# Fitting a nanobody to a patch of hydrocarbons and charges

A surface that mixes oily and charged side chains poses an awkward problem. A binder has to cover the hydrophobic groups without cutting the nearby charges off from water, unless it can offer them new partners. The site in this design run, on a toxin from Alphaproteobacteria, was such a surface, with leucines and phenylalanines among aspartates and an arginine.

The toxin sequence: MRRLDFARAALADLDAIYRHSLTEFGEAQADHYAGMIDAAFQLLAEFPEAGVLVPDRVDGLRRRNVGAHAILYQALTNRVRIVRLLHQRMDPNRHL

The starting nanobody: EVQLVESGGGLVQAGGSLRLSCVASGITVETSRLAWYRQPPGNERDWVATIFVISTKYADSVKGRFTVSRDNAKNTLYLQMNSLEPEDTATYYCWDYENKIWGQGTLVTVSS

The two are predicted to dock like this:
Amino acid sequence: MRRLDFARAALADLDAIYRHSLTEFGEAQADHYAGMIDAAFQLLAEFPEAGVLVPDRVDGLRRRNVGAHAILYQALTNRVRIVRLLHQRMDPNRHL
Amino acid sequence: EVQLVESGGGLVQAGGSLRLSCVASGITVETSRLAWYRQPPGNERDWVATIFVISTKYADSVKGRFTVSRDNAKNTLYLQMNSLEPEDTATYYCWDYENKIWGQGTLVTVSS
Repeated sequence: MRRLDFARAALADLDAIYRHSLTEFGEAQADHYAGMIDAAFQLLAEFPEAGVLVPDRVDGLRRRNVGAHAILYQALTNRVRIVRLLHQRMDPNRHL
Repeated sequence: EVQLVESGGGLVQAGGSLRLSCVASGITVETSRLAWYRQPPGNERDWVATIFVISTKYADSVKGRFTVSRDNAKNTLYLQMNSLEPEDTATYYCWDYENKIWGQGTLVTVSS
């Protein structure tokens, strides 16, 4: 199981997602969605290659979908680095 | 070296409140999977609550009365305990899932 490491931008993305979910759907749904996202992080720590490689990159960036969002991450030697969380409609190459 | 140090325990009357602290070093509380457990006198440790990045979960016995939070600048995990009952009497521990480290615990005694 690799360690999780979070880019500052990923932490900001998570805060924005939770606050938006709270506003749009209320506390119960926001908490449920937060749990889904955190479970996806634990899955990636256990199975770092579970996401697919993002095309047209040389940095090994991978994508794993959860709900309406994509987790963008790198499977590094000793850790999984969570780089961003973007809405699934966003092009990762335009928002990294 | 990872260390967790609990504090804030004490004697409180039923219906009262306490806030426990768990100061961490060697890990970043904001992004760690951490828990509160408690050990009533003469009993095994029971799970109380878990926090990870953006999610929290609570044991049914404490839902609505206890709240986990963090102060990331102080690298500290909190347990706010309200509406305390004598059954909440226990030594409270914080736990780091990744490193499998307990703190030394802080005793909470709730008198009737």

Numbering is sequential along each chain and follows no antibody scheme. Every structure and binding verdict here came from computation, with nothing measured at the bench.

In the starting model, the nanobody's CDR2 loop lay against the toxin's helices and reached L4 and F6 on a strand, while CDR1 and CDR3 added further contacts. At each step, a script made substitutions in the best nanobody so far, the template, and compared the result with it.

## Step 1: I54H

The predicted effect of I54H, in CDR2, was positive. Isoleucine had rested on the toxin's L14, A34 and I37, with a backbone hydrogen bond to D38. Histidine lay against L14, D15 and Y18 and hydrogen-bonded to D15, so a flat, polar ring probably suited this mixed patch. Nearby contacts shifted too, and the nanobody's R33 gained a salt bridge to the toxin's D38. This variant became the template.

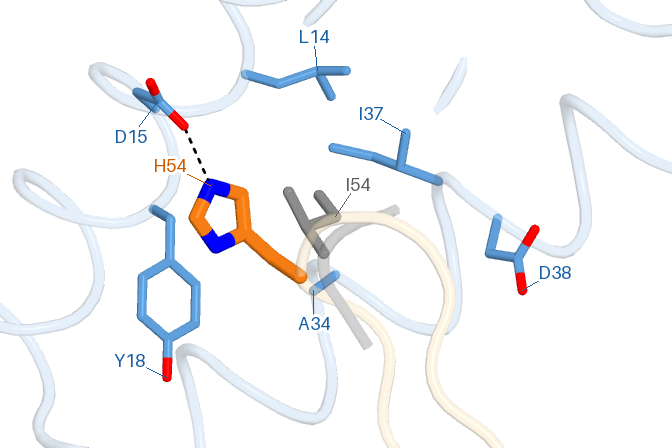
I54H, with the old side chain in gray, the new one in orange, and the toxin's L14, D15, Y18, A34, I37 and D38 in blue. Here and below, any dashes link polar atoms that lie close in one sampled model; only those that persist from model to model count as bonds in the text.

## Step 2: N99D

In CDR3, N99D had a neutral predicted effect. Asparagine had only grazed the toxin's R3, whereas aspartate formed a salt bridge with it. The nanobody's E98 already paired with that arginine, which may have left little for another acid to add. The template kept N99.

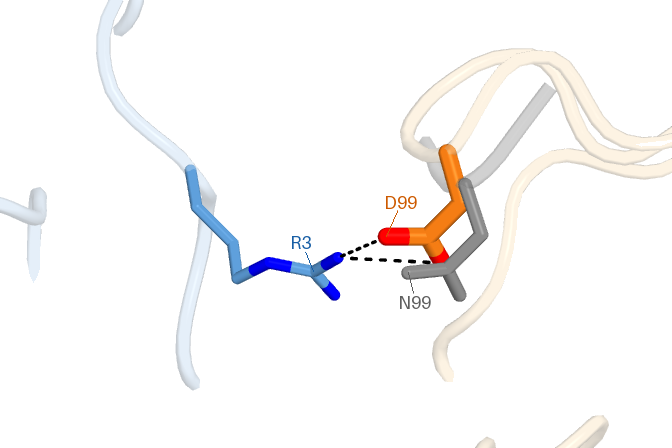
N99D beside the toxin's R3.

## Step 3: R33K, S55D and E98Q

Together, R33K, S55D and E98Q had a strongly negative predicted effect. In the template, R33 and S55 had bonded to the toxin's D38, and E98 to its R3. The variant had no reliable pose. Placing an acid beside D38 or removing the charge facing R3 could each have hurt, but the causes could not be separated.

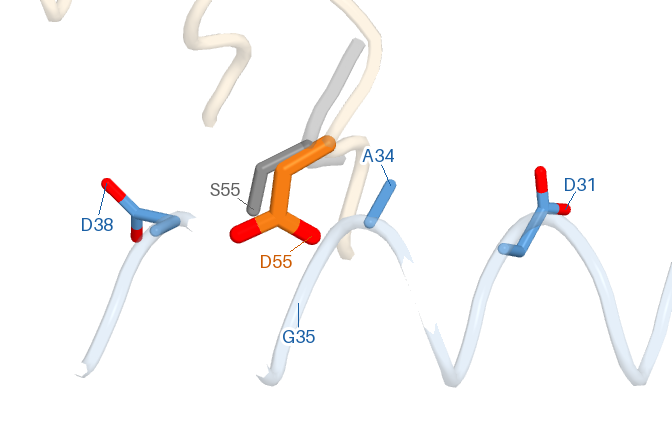
S55D among the toxin's D31, A34, G35 and D38.

## Step 4: R33Q

For R33Q, in CDR1, the predicted effect was strongly negative. Arginine had paired with the toxin's D38 and leaned on Q42, and with glutamine the complex could not be modelled with confidence. A shorter, uncharged side chain cannot form that salt bridge, a likely reason for the loss.

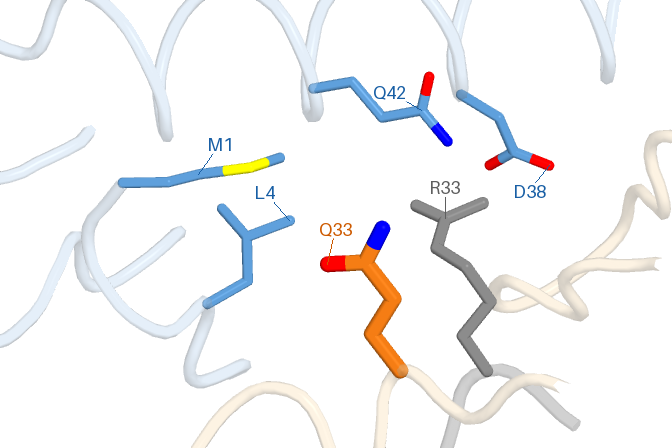
R33Q with the toxin's M1, L4, D38 and Q42.

## Step 5: F52T

F52T, in CDR2, produced a large negative predicted effect. The phenylalanine ring had covered the toxin's L4, F6 and D38, linking strand to helix. No dependable pose emerged with threonine, which was presumably too small to span that surface.

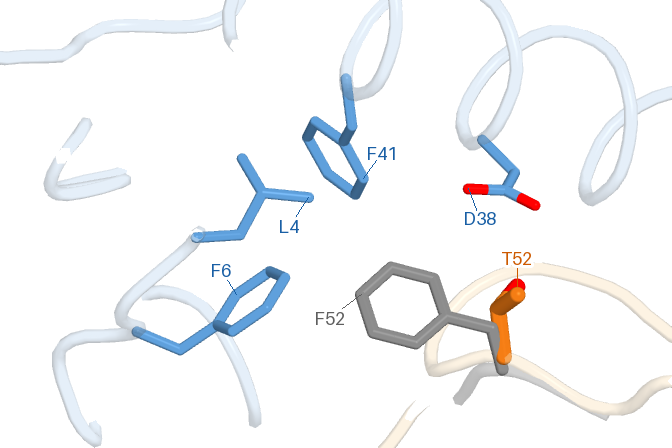
F52T laid onto the template's pose, near the toxin's L4, F6, D38 and F41.

## Step 6: V53L, T56H and E98D

The combination of V53L, T56H and E98D had a positive predicted effect. Valine had touched the toxin's L14, while the longer leucine settled against F6 and F41, a natural setting for a hydrocarbon side chain. H56 hydrogen-bonded to the toxin's D31, where threonine had made no lasting contact.

In CDR3, E98's salt bridge to the toxin's R3 gave way to a backbone hydrogen bond from D98, and N99 gained a hydrogen bond to the same arginine. No single substitution could be credited, and all three entered the template.

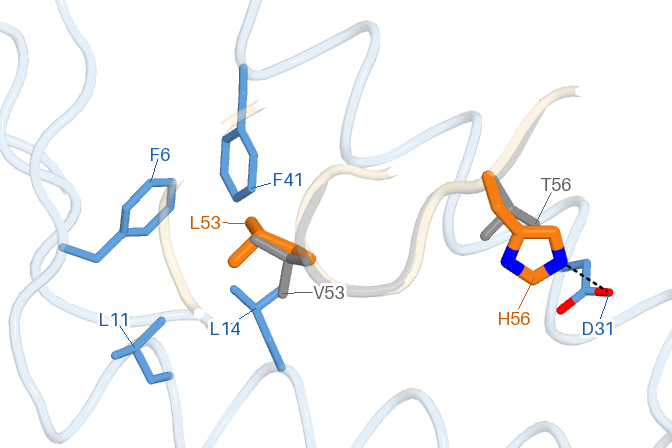
V53L and T56H with the toxin's F6, L11, L14, D31 and F41.

## Step 7: S55M

With S55M, in CDR2, the predicted effect was sharply negative. Methionine still touched the toxin's D38 but lacked serine's hydrogen bond to it. Replacing a small hydroxyl with a long, oily chain probably left the carboxylate covered and short of a partner.

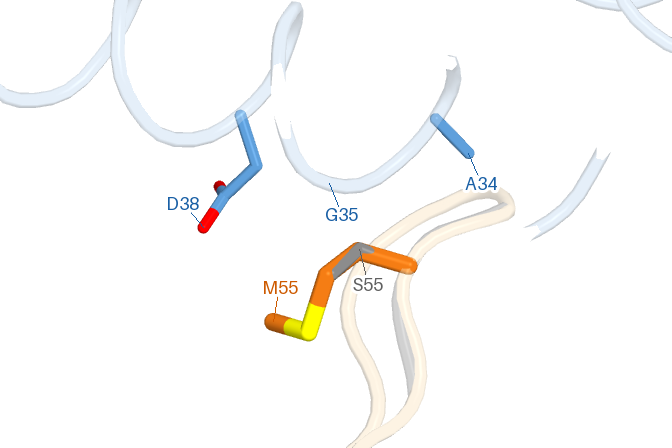
S55M beside the toxin's A34, G35 and D38.

## Step 8: N99D

N99D, tried on the updated template, had a positive predicted effect. A hydrogen bond to the toxin's R3 became a salt bridge. Unlike in step 2, the nanobody's residue 98 no longer supplied a salt bridge there, which may explain why the charge now counted. D99 was carried forward.

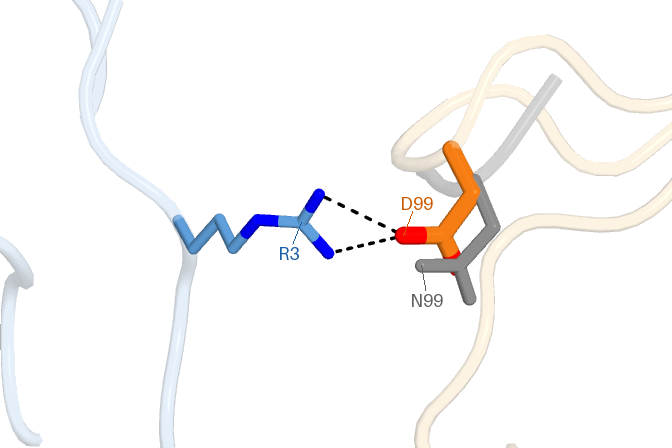
N99D and the toxin's R3.

## Step 9: R33Q

On this template, R33Q was negative in its predicted effect. Glutamine hydrogen-bonded to the toxin's Q42, but the salt bridge to D38 was gone. The penalty was milder than in step 4, perhaps because the contacts added since then helped hold the pose.

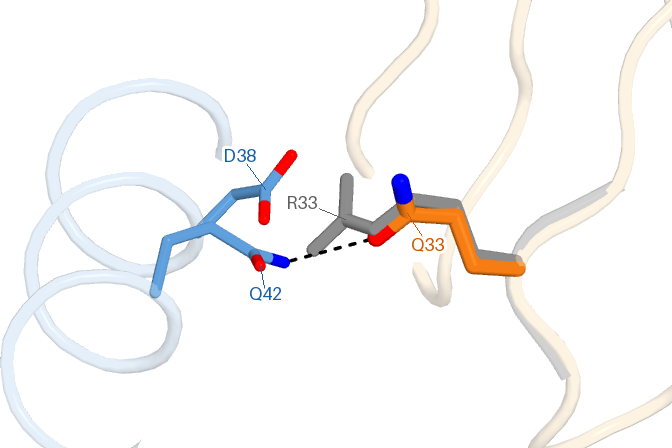
R33Q near the toxin's D38 and Q42.

## Step 10: F52L, L53V and D99N

A large negative predicted effect followed from F52L, L53V and D99N together. L52 no longer reached the toxin's L4, V53 traded F6 and F41 for L14, and N99 offered R3 only a hydrogen bond. Poorer hydrophobic cover and the lost charge may both have contributed.

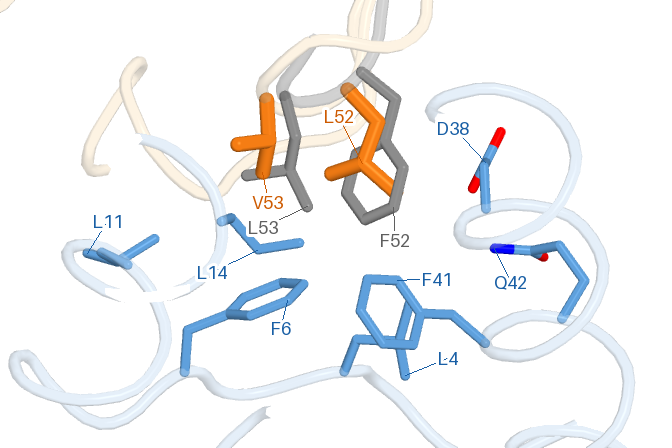
F52L and L53V with the toxin's L4, F6, L11, L14, D38, F41 and Q42.

## Step 11: F52L

Alone, F52L had a negative predicted effect, though a smaller one than the previous trio. Leucine kept the toxin's F6 but lost L4 and D38, and the neighboring L53 slipped off the toxin's F41. Hydrophobicity apparently could not make up for the breadth of the ring.

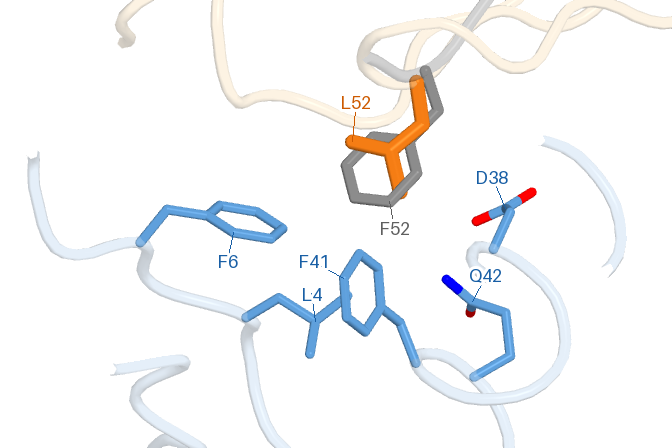
F52L among the toxin's L4, F6, D38, F41 and Q42.

## Step 12: F52S

The predicted effect of F52S was heavily negative. Serine hydrogen-bonded to the toxin's D38 but gave up the packing on L4 and F6. The nanobody's R33 and S55 also lost their bonds to D38, suggesting that the ring had helped keep these polar neighbors in position.

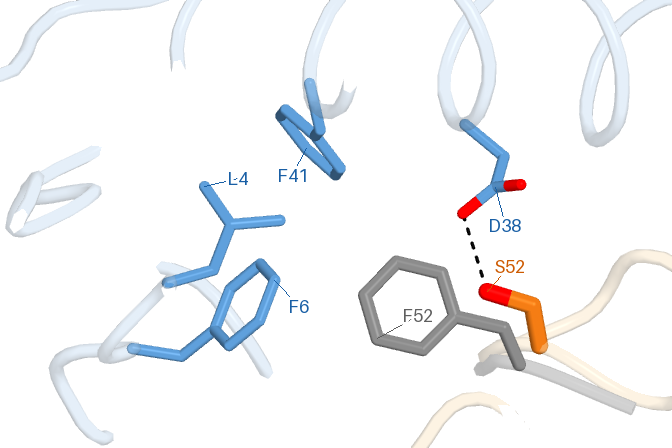
F52S with the toxin's L4, F6, D38 and F41.

## Step 13: L53F

L53F had a strongly negative predicted effect. Leucine had sat against the toxin's F6 and F41, while phenylalanine left F41 for F6, L11 and L14. The nanobody's H54 lost its hold on L14 and D15, so the larger ring seemed to gain ground at its neighbor's expense.

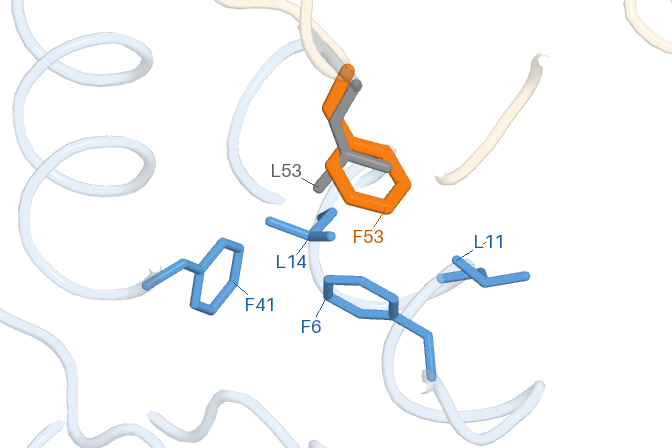
L53F among the toxin's F6, L11, L14 and F41.

## Step 14: D98P

For D98P, in CDR3, the predicted effect was negative. The backbone hydrogen bond to the toxin's R3 disappeared, leaving only a glancing contact. Proline restricts the main chain and lacks an amide hydrogen, and either feature could have disturbed the loop's fit.

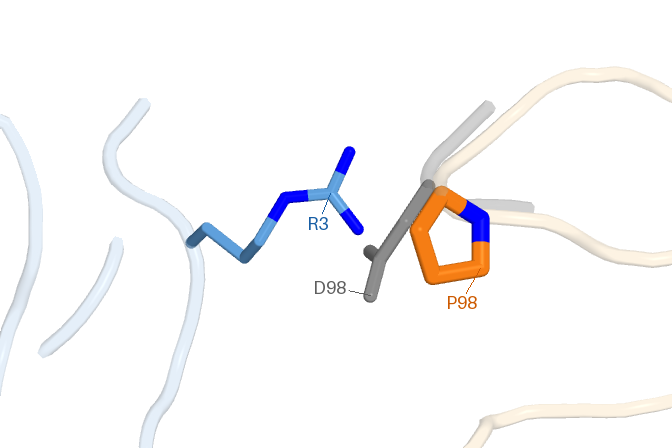
D98P next to the toxin's R3.

## Step 15: L53Y

L53Y gave a steeply negative predicted effect. Tyrosine abandoned the toxin's F6 and F41 for L11, L14 and D15, hydrogen-bonding to the last. Although the nanobody's H56 gained packing on the toxin's D31, its T31 lost F6, F52 lost L4 and H54 lost L14. As with phenylalanine, a ring here appeared to unsettle the surrounding contacts.

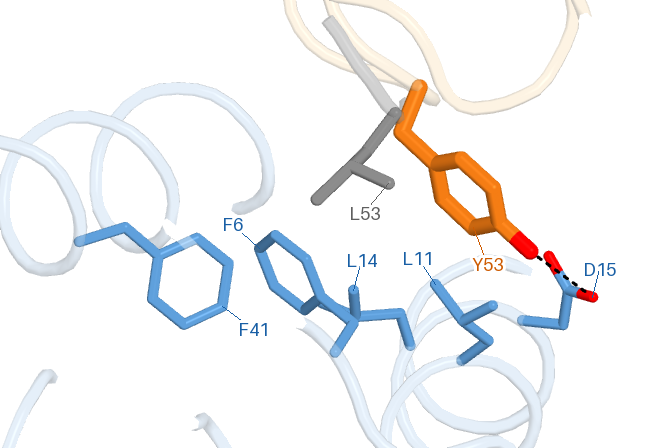
L53Y with the toxin's F6, L11, L14, D15 and F41.

## Step 16: R33H

The predicted effect was strongly negative for R33H. Histidine, shorter than arginine and usually uncharged, made no salt bridge to the toxin's D38 and scarcely reached Q42. The nanobody's S55 also came away from D38, and D98 lost its bond to R3, which suggested a disturbance well beyond CDR1.

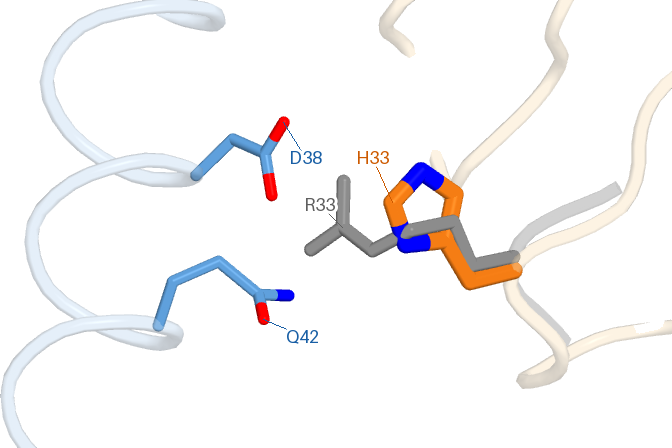
R33H near the toxin's D38 and Q42.

## Step 17: D98W

D98W was neutral in its predicted effect. The backbone hydrogen bond to the toxin's R3 was replaced by packing against R2 and R3. Tryptophan's broad face suits arginine and may have offset the loss, so a charge did not seem essential here. The template kept D98.

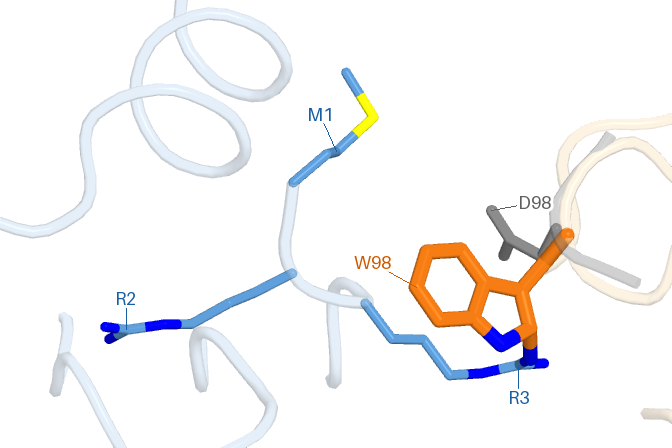
D98W with the toxin's M1, R2 and R3.

## Step 18: H54R

H54R brought a large negative predicted effect. Arginine formed a salt bridge with the toxin's D15 and still touched Y18, but lost histidine's packing on L14. The nanobody's R33 also lost its salt bridge to D38, and D98 its bond to R3. The long side chain may have reached its new partner only by shifting the whole fit.

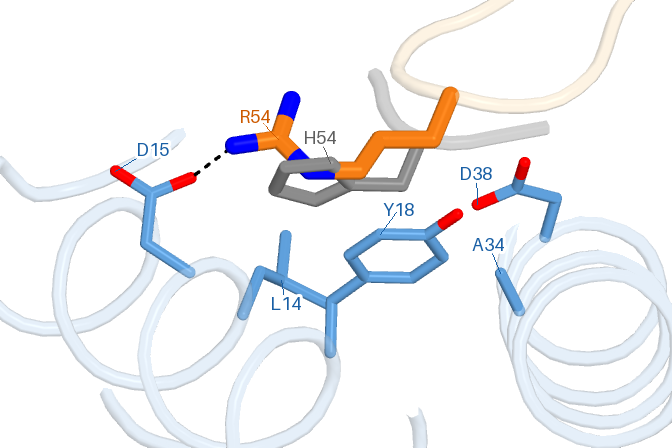
H54R with the toxin's L14, D15, Y18, A34 and D38.

## What this toxin wants from a binder

The best design was the template from step 8, carrying V53L, I54H, T56H, E98D and N99D. Its interface was modelled with confidence, and its predicted binding was far better than that of the starting nanobody.

The final sequence: EVQLVESGGGLVQAGGSLRLSCVASGITVETSRLAWYRQPPGNERDWVATIFLHSHKYADSVKGRFTVSRDNAKNTLYLQMNSLEPEDTATYYCWDYDDKIWGQGTLVTVSS

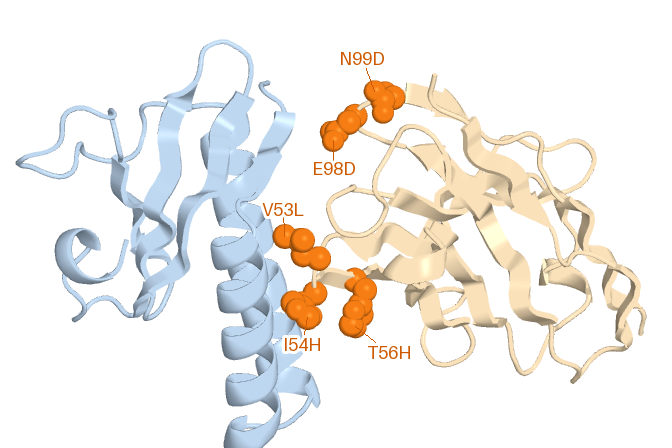
The final complex, with the toxin in pale blue, the nanobody in pale orange and the side chains that differ from the start as orange spheres.

The predictions favored a closely fitted CDR2: a broad aromatic ring at 52 over the toxin's L4 and F6, a leucine-sized hydrocarbon at 53 against F6 and F41, and a compact polar ring at 54 against L14, D15 and Y18. Around that core, they favored arginine at 33 and serine's small hydroxyl at 55, both bonding to the toxin's D38. They also favored an acid in CDR3 paired with the toxin's R3, finally supplied by D99, while position 98 tolerated aspartate or tryptophan. The nanobody's T31 covered the toxin's F6 and L11, and its H56 bonded to D31, but neither was tested alone.

The changes to avoid, by these predictions, were shrinking 52, putting an aromatic ring at 53, and using arginine at 54, methionine at 55, proline at 98, or glutamine or histidine at 33. A new hydrogen bond or salt bridge did not rescue a substitution that cost the neighboring residues their contacts.